The target is a SiaC family regulatory phosphoprotein domain-containing protein from Bacteroidota, shown here as a chain that may be only one domain of the whole.

Target sequence: MEKVHILPTNKTPEYLLEPKGNIKIKGRAIDESRTGIPEQVMKWIDSYLLNPADSTEVVIALEFLNSFNTIVLTSILKKMTQLIQQRRKLHIKWYYEEDDVDIFDRGEYISTVIDIPIEFIKTENISDC

The binder is a minibinder of 63 residues, and the account begins from this sequence.

Starting design: MLTRDEFLEIADKAMDAFVEEVYRRYAEEHGPGPPPEEFQRAVRKLENPYYRPVDYIANLLDQ

A model of the two together, with the target as the first chain:
């Protein structure tokens, strides 16, 4: 299957989806319109889950995440947890800046909902991650 | 009537206009071309906190 790179806009994140098990979601998740992007990501994940890598790393480096897109991201990460049922490794890294309590809190919320530990990584500049 | 979607559109247009004017004035004073990356990051750090109360208000309008 093919690598997918969805470019960011000012109000939608970048997605890097690699079949070798590297996934990155980065930028700002502000837009609530129906862009088709979440559906595209979910379809890629469905295909990935048919023959996933032994180890999958998901990096979340979001400068901003609103309530609507928190639900969208939760659905994406919940689908990824199927890797655990397939006895594959899943590691979710959640980057946050120390003074951004909202990004940290949304990561904790998602970890609770999907019932998978998330590694929280403090950074001084999330746009460099 | 002010709906969630109308409020979000208003908030987006207002912030976009602010950012466009900042960069327009920067180019007027400093010449054409993108500002330094540090300046651009600072503008985004101004934008991001703006969207938190926007999200809060949008959710109130959805009730």
């Amino acid at each position: 299957m093919e690598k997918v790179h969805i470019l960011p806009t000012n109000k939608t994140p970048e997605y890097l989806l690699e079949p070798k098990g590297n996934i990155k979601i980065k930028g700002r998740a502000i837009d609530e319109s129906r862009t088709g992007i979440p559906e595209q990501v979910m379809k890629w994940i469905d295909s990935y889950l048919l023959n996933p890598a032994d180890s999958t790393e998901v990096v979340i480096a979001l400068e901003f995440l609103n309530s609507f897109n928190t639900i969208v991201l939760t659905s994406i990460l919940k689908k990824m947890t199927q890797l655990i049922q397939q006895r594959r490794k899943l590691h979710i890294k959640w980057y946050y800046e120390e003074d951004d309590v909202d990004i940290f809190d949304r990561g904790e919320y998602i970890s609770t909902v999907i019932d998978i530990p998330i590694e929280f990584i403090k950074t001084e500049n999330i746009s460099d991650c | 009537m002010l709906t969630r979607d109308e409020f979000l559109e208003i908030a987006d247009k207002a912030m976009d206009a602010f950012v466009e004017e900042v960069y327009r004035r920067y180019a007027e004073e400093h010449g054409p071309g993108p500002p330094p990356e540090e300046f651009q990051r600072a503008v985004r750090k101004l934008e991001n906190p703006y969207y938190r109360p926007v999200d809060y208000i949008a959710n109130l309008l959805d009730q």

Everything described here, structures and effects on binding alike, comes from computation; no experiment has yet tested any of it.

In the modelled complex, two binder helices lie against a strongly charged surface built mostly from target loops. Helix 1 places Arg4 in a salt bridge with target Glu32, while its Asp12 and Asp16 both pair with target Lys11. Helix 2 carries more of the contact. Its Arg44, Lys45 and Glu47 form salt bridges with target Glu63, Glu97 and Arg28, and Asn48 hydrogen-bonds to Arg28 and Glu63. Further along, Tyr51 packs on target Ile30 and Phe64, Arg52 faces Asp100 and Asp102, Asp55 reaches Ser67 and Arg106, and Asn59 hydrogen-bonds to Ser67. Each mutant below is compared with the best design so far, which at first is this one.

The first mutant is R52S, in helix 2. Arg52 packs on target Phe64 and Asp102 and forms salt bridges with Asp100 and Asp102, though it also lies near the like-charged Arg106. The consequence of R52S for binding is a predicted loss, and a large one, so the arginine stays. The model gives the mutant no reliable placement, so no new contacts can be read. Serine is probably too short and too small to replace what arginine does here.

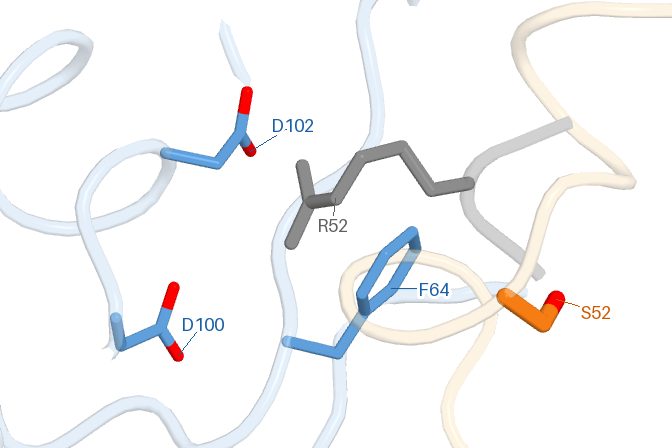
R52S, with the old side chain in gray, the new one in orange and target Phe64, Asp100 and Asp102 in blue, the mutant being laid onto the earlier design's pose. Only one of the repeated predictions is pictured each time, with dashes for its possible hydrogen bonds; the text follows the consensus of the predictions, so the two can differ.

Next comes R44Q, also in helix 2. Arg44 forms a salt bridge with target Glu63 and packs on target Arg28, whose like charge is close by. For the binder in complex with the target, R44Q is predicted to be an affinity-reducing change, and it is not kept. The mutant's pose is too uncertain to show what Gln44 touches. Glutamine is polar but uncharged, so the likely cost is the salt bridge to Glu63.

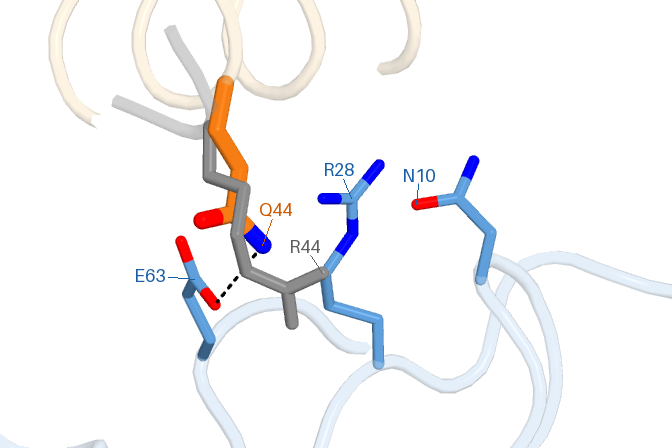
R44Q, shown with target Asn10, Arg28 and Glu63.

D55N changes a helix 2 residue with many partners. Asp55 hydrogen-bonds to the side chain and backbone of target Ser67, packs on Asn66 and Ser67, and forms a salt bridge with Arg106; target Glu32, also acidic, is nearby. The verdict on D55N is strongly reduced binding, as predicted, and the aspartate remains. Again the modelled pose is not dependable. Asparagine is nearly the same size as aspartate, so the missing negative charge opposite Arg106 is the likeliest cause.

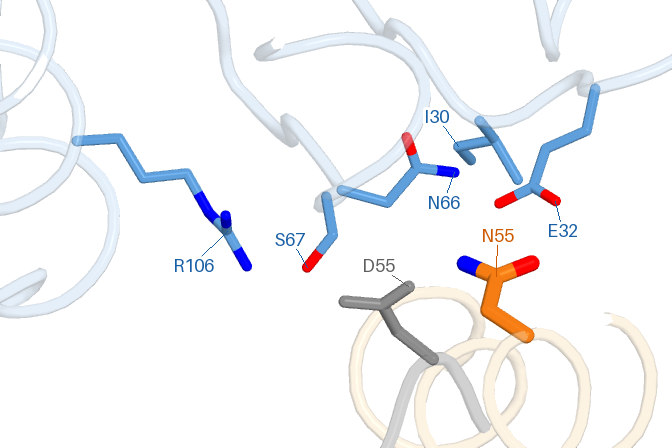
D55N, shown with target Ile30, Glu32, Asn66, Ser67 and Arg106.

R4G moves to helix 1, where Arg4 has one main role, a salt bridge with target Glu32. Predicted binding after R4G is worse than that of the best design so far, which therefore keeps Arg4. No trustworthy pose is available for the mutant. Glycine has no side chain with which to answer the acidic Glu32, which may be enough to explain the loss.

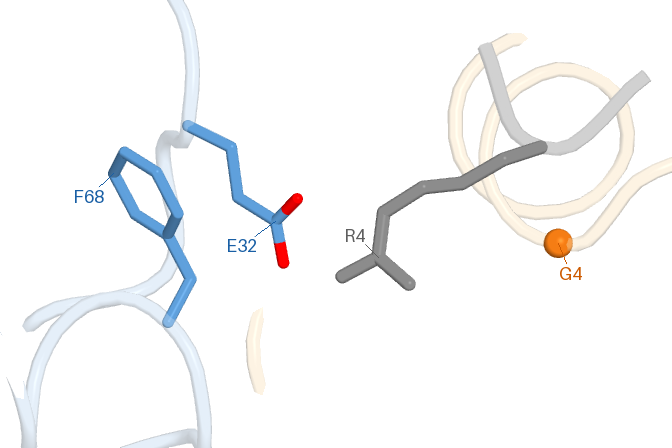
R4G, shown with target Glu32 and Phe68, the mutant being laid onto the earlier design's pose.

L8V trims a side chain one turn further along helix 1. Leu8 makes only a marginal contact with target Glu32. Applied to the best design so far, L8V is predicted to be roughly binding-neutral, and it is not carried forward. Val8 keeps the same marginal contact, while the binder's Asp5 now comes near Glu32, a pairing of like charges. One small hydrophobic residue has replaced another at the edge of the interface, so little change is unsurprising.

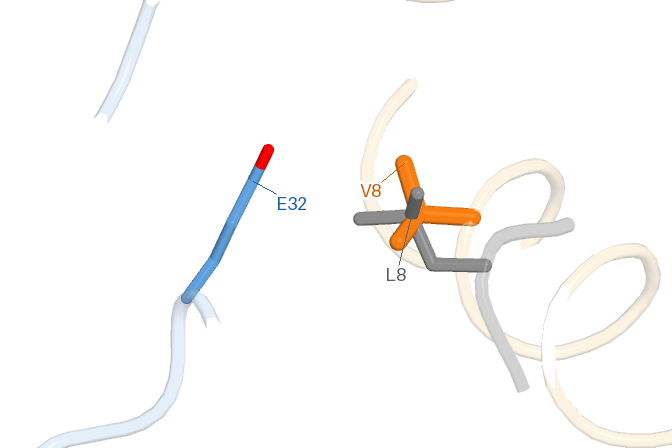
L8V, shown with target Glu32.

R52Q returns to the arginine that packs on target Phe64 and Asp102 and pairs with Asp100 and Asp102. The consequence of R52Q for binding is predicted to be small, with the mutant about level with the best design so far; Arg52 is retained. Gln52 still packs on Phe64 but loses both salt bridges. Elsewhere, Arg44 gains a hydrogen bond to target Ser127 and Asn48 loses its bond to Glu63. Glutamine is longer than serine, and the contact it keeps with Phe64 may be what makes it tolerable.

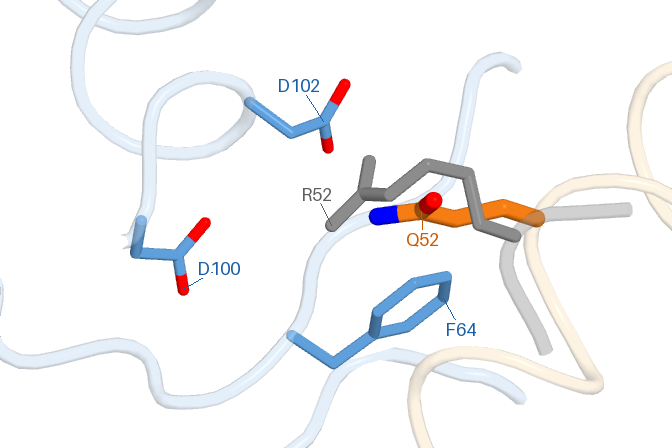
R52Q, shown with target Phe64, Asp100 and Asp102.

R4F puts an aromatic ring where Arg4 forms its salt bridge with target Glu32. For the binder in complex with the target, R4F is predicted to be a strongly affinity-reducing change, and it is set aside. The model does not settle on a pose, so any contacts of Phe4 remain unknown. A large hydrophobic ring cannot pair with the charge on Glu32, which is the probable problem.

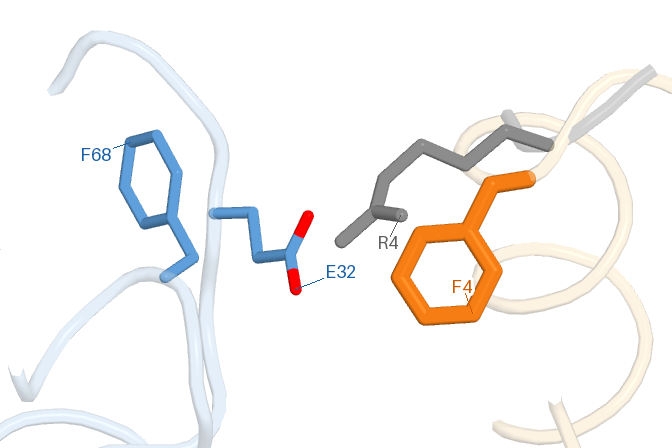
R4F, shown with target Glu32 and Phe68, the mutant being laid onto the earlier design's pose.

P49R alters a proline within helix 2 that has no lasting contact with the target. The verdict on P49R is much improved binding, as predicted, and this mutant becomes the best design so far. Arg49 makes only a light contact with target Asp99, and the hydrogen bond from Asn48 to Glu63 is lost. Opposite charges at Asp99 may help, but so slight a contact does not account for so large a gain.

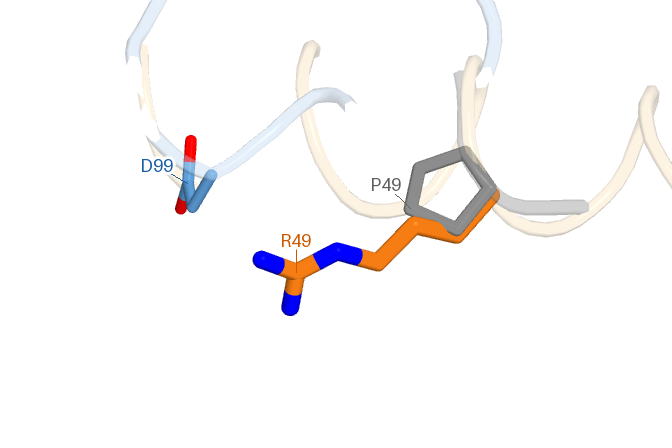
P49R, shown with target Asp99.

Y51M is built on the design carrying P49R. Tyr51, in helix 2, packs on target Ile30 and Phe64. Predicted binding after Y51M is worse than that of the best design so far, and the tyrosine stays. Met51 packs on the same two residues, so the listed contacts do not explain the loss. Methionine is hydrophobic but lacks an aromatic ring, and that ring may be what matters beside Phe64.

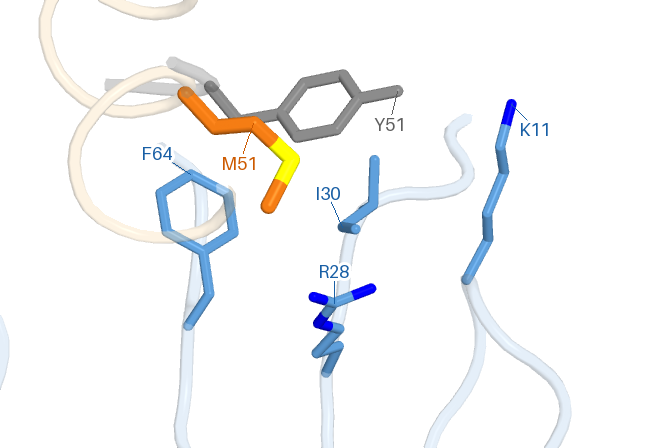
Y51M, shown with target Lys11, Arg28, Ile30 and Phe64.

R4E reverses the charge at the helix 1 position that forms a salt bridge with target Glu32. Applied to the best design so far, R4E is predicted to disfavor binding strongly, and it is not adopted. Glu4 has no lasting contact with the target. Asp12 now lies near target Asp31, another like-charge pairing, although Asp55 is no longer close to Glu32. Placing one acid opposite another is the simplest explanation.

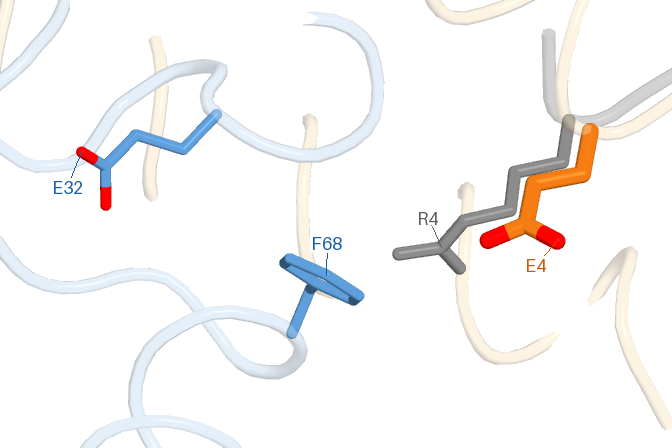
R4E, shown with target Glu32 and Phe68.

N48R enlarges a helix 2 residue that hydrogen-bonds to target Arg28 and packs on Phe64. The consequence of N48R for binding is a large predicted loss, so Asn48 is kept. Arg48 gains salt bridges with Glu97 and Asp100 and packs on Glu63, yet its contacts with Arg28 and Phe64 disappear, as does the packing of Arg44 on Arg28. A second positive charge probably suits the surroundings of Arg28 poorly, and the new salt bridges do not compensate.

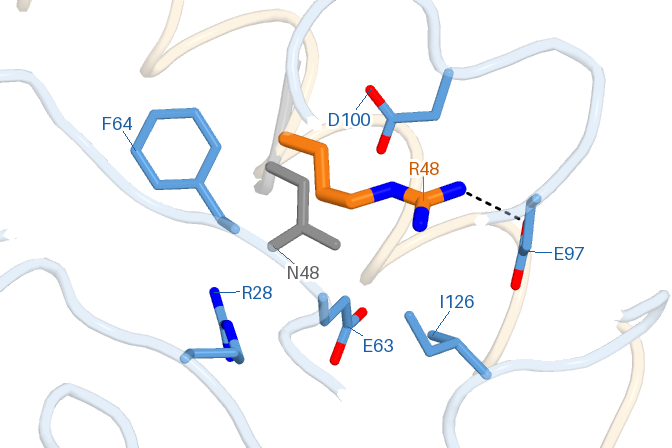
N48R, shown with target Arg28, Glu63, Phe64, Glu97, Asp100 and Ile126.

R52H tests an aromatic side chain at position 52. In the best design so far, Arg52 packs on target Phe64 and Asp102 and forms a salt bridge with Asp100. For the binder in complex with the target, R52H is predicted to be a nearly affinity-neutral change, and the arginine remains. His52 packs on the same two residues and hydrogen-bonds to Asp102, but the salt bridge is gone. As with glutamine, a side chain large enough to reach Phe64 appears to suffice.

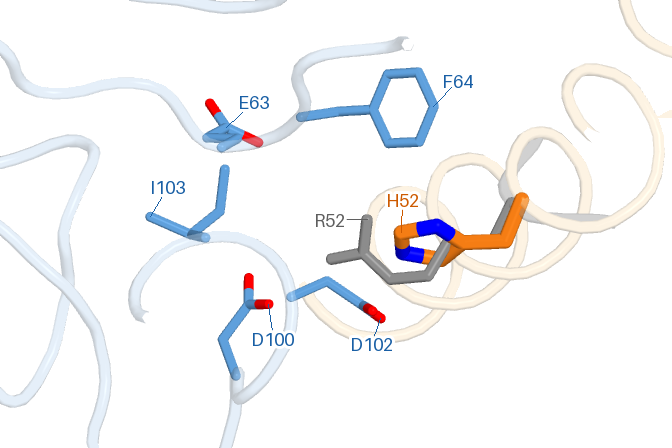
R52H, shown with target Glu63, Phe64, Asp100, Asp102 and Ile103.

P53G replaces another helix 2 proline without a lasting target contact. The verdict on P53G is improved binding, as predicted, and the mutation joins P49R in the best design so far. Gly53 touches nothing on the target either, though Asn48 regains its hydrogen bond to Glu63. The contacts explain little here. Proline usually fits poorly inside a helix, so its removal may let helix 2 settle better.

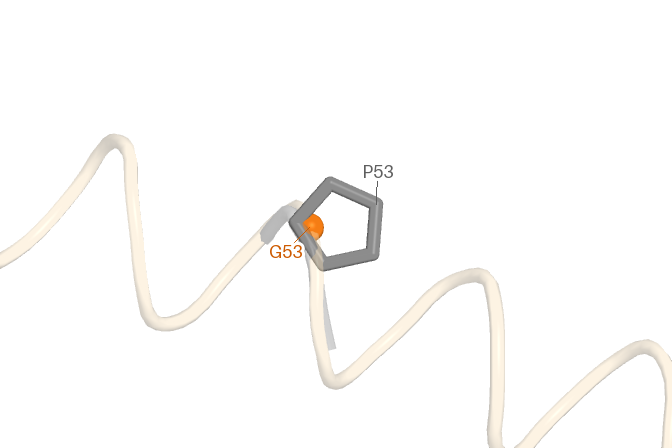
P53G, with no target residue close enough to be drawn.

D12S takes the charge from a helix 1 residue that forms a salt bridge with target Lys11. Predicted binding after D12S is about on par with that of the best design so far, which keeps Asp12. Ser12 hydrogen-bonds to Lys11 in place of the salt bridge. The retained polar link is a plausible reason that the lost charge costs so little.

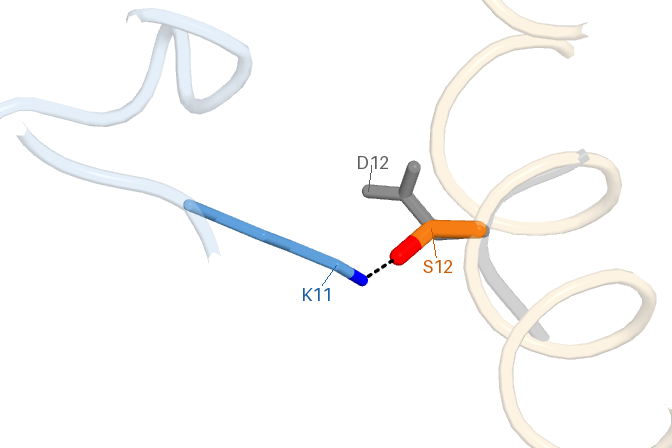
D12S, shown with target Lys11.

L46V shortens a helix 2 side chain that has no lasting contact with the target. Applied to the best design so far, L46V is predicted to be close to binding-neutral, and it is not carried forward. Val46 makes no lasting contact either. Nearby, Arg44 packs on Glu63 and is no longer close to Arg28, while Tyr51 gains a hydrogen bond to Lys11. These shifts bring no clear predicted benefit.

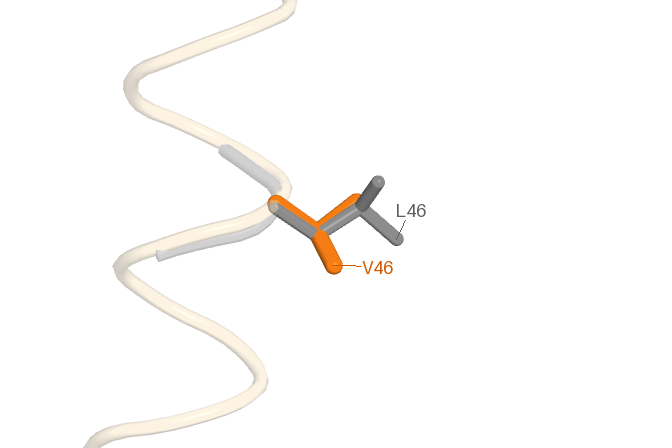
L46V, with no target residue close enough to be drawn.

L2I exchanges one hydrophobic residue for another in the loop before helix 1, where Leu2 has no lasting target contact. The consequence of L2I for binding is predicted to be negligible, and Leu2 stays. Ile2 also lacks a lasting contact, in keeping with so similar a replacement away from the interface.

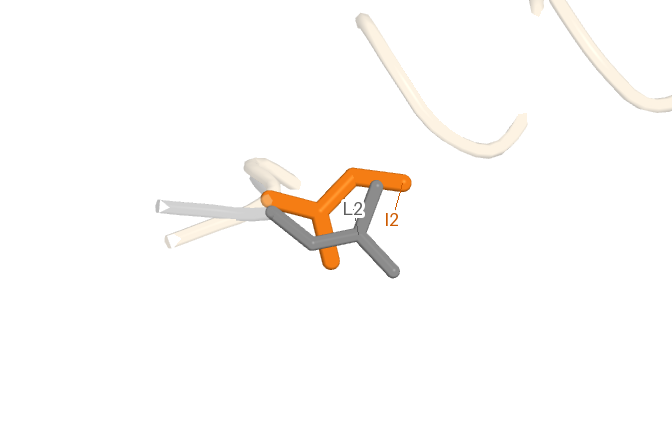
L2I, with no target residue close enough to be drawn.

The overall best is therefore the starting design with P49R + P53G, predicted to bind far better than the original.

Final design: MLTRDEFLEIADKAMDAFVEEVYRRYAEEHGPGPPPEEFQRAVRKLENRYYRGVDYIANLLDQ

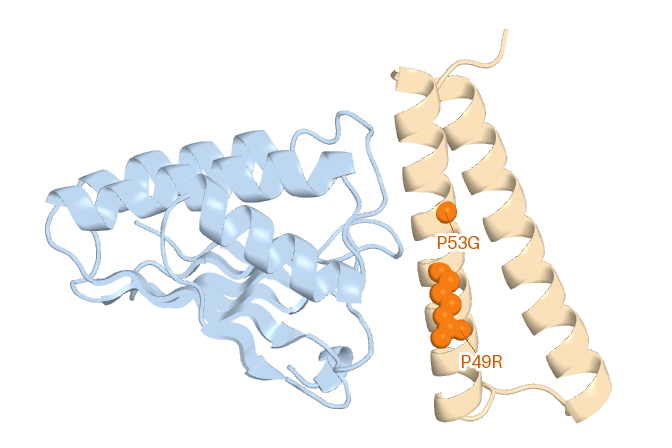
The whole final complex, with the target in pale blue, the binder in pale orange and the side chains that differ from the start as orange spheres.

The final model keeps most of the original contacts. It also shows binder Arg41 in a salt bridge with target Glu97 and hydrogen-bonded to Asn125 and the backbone of Glu124, contacts absent from the starting model.

What this target wants, as far as the predictions go, is a helix whose charges match its own. They favor a positive side chain at position 4, facing Glu32: glycine, phenylalanine and glutamate all lose there. They favor arginine over glutamine at 44, near Glu63, and aspartate over asparagine at 55, near Ser67 and Arg106. Position 48 suits the compact, polar asparagine better than arginine, and position 51 suits tyrosine better than methionine. Position 52 is more forgiving, accepting glutamine or histidine in place of arginine but not the small serine, so reach toward Phe64 seems to matter more there than charge. At position 12, a polar partner for Lys11 appears sufficient. Replacing the prolines at 49 and 53 is favored, although contacts do not fully explain either gain. Lys45, Glu47, Asp16, Asn59 and Arg41 look useful in the model but remain untested by mutation. The changes to avoid are those that set like charges together, remove a well-matched charge, or leave a small side chain where a longer one is needed to reach the target.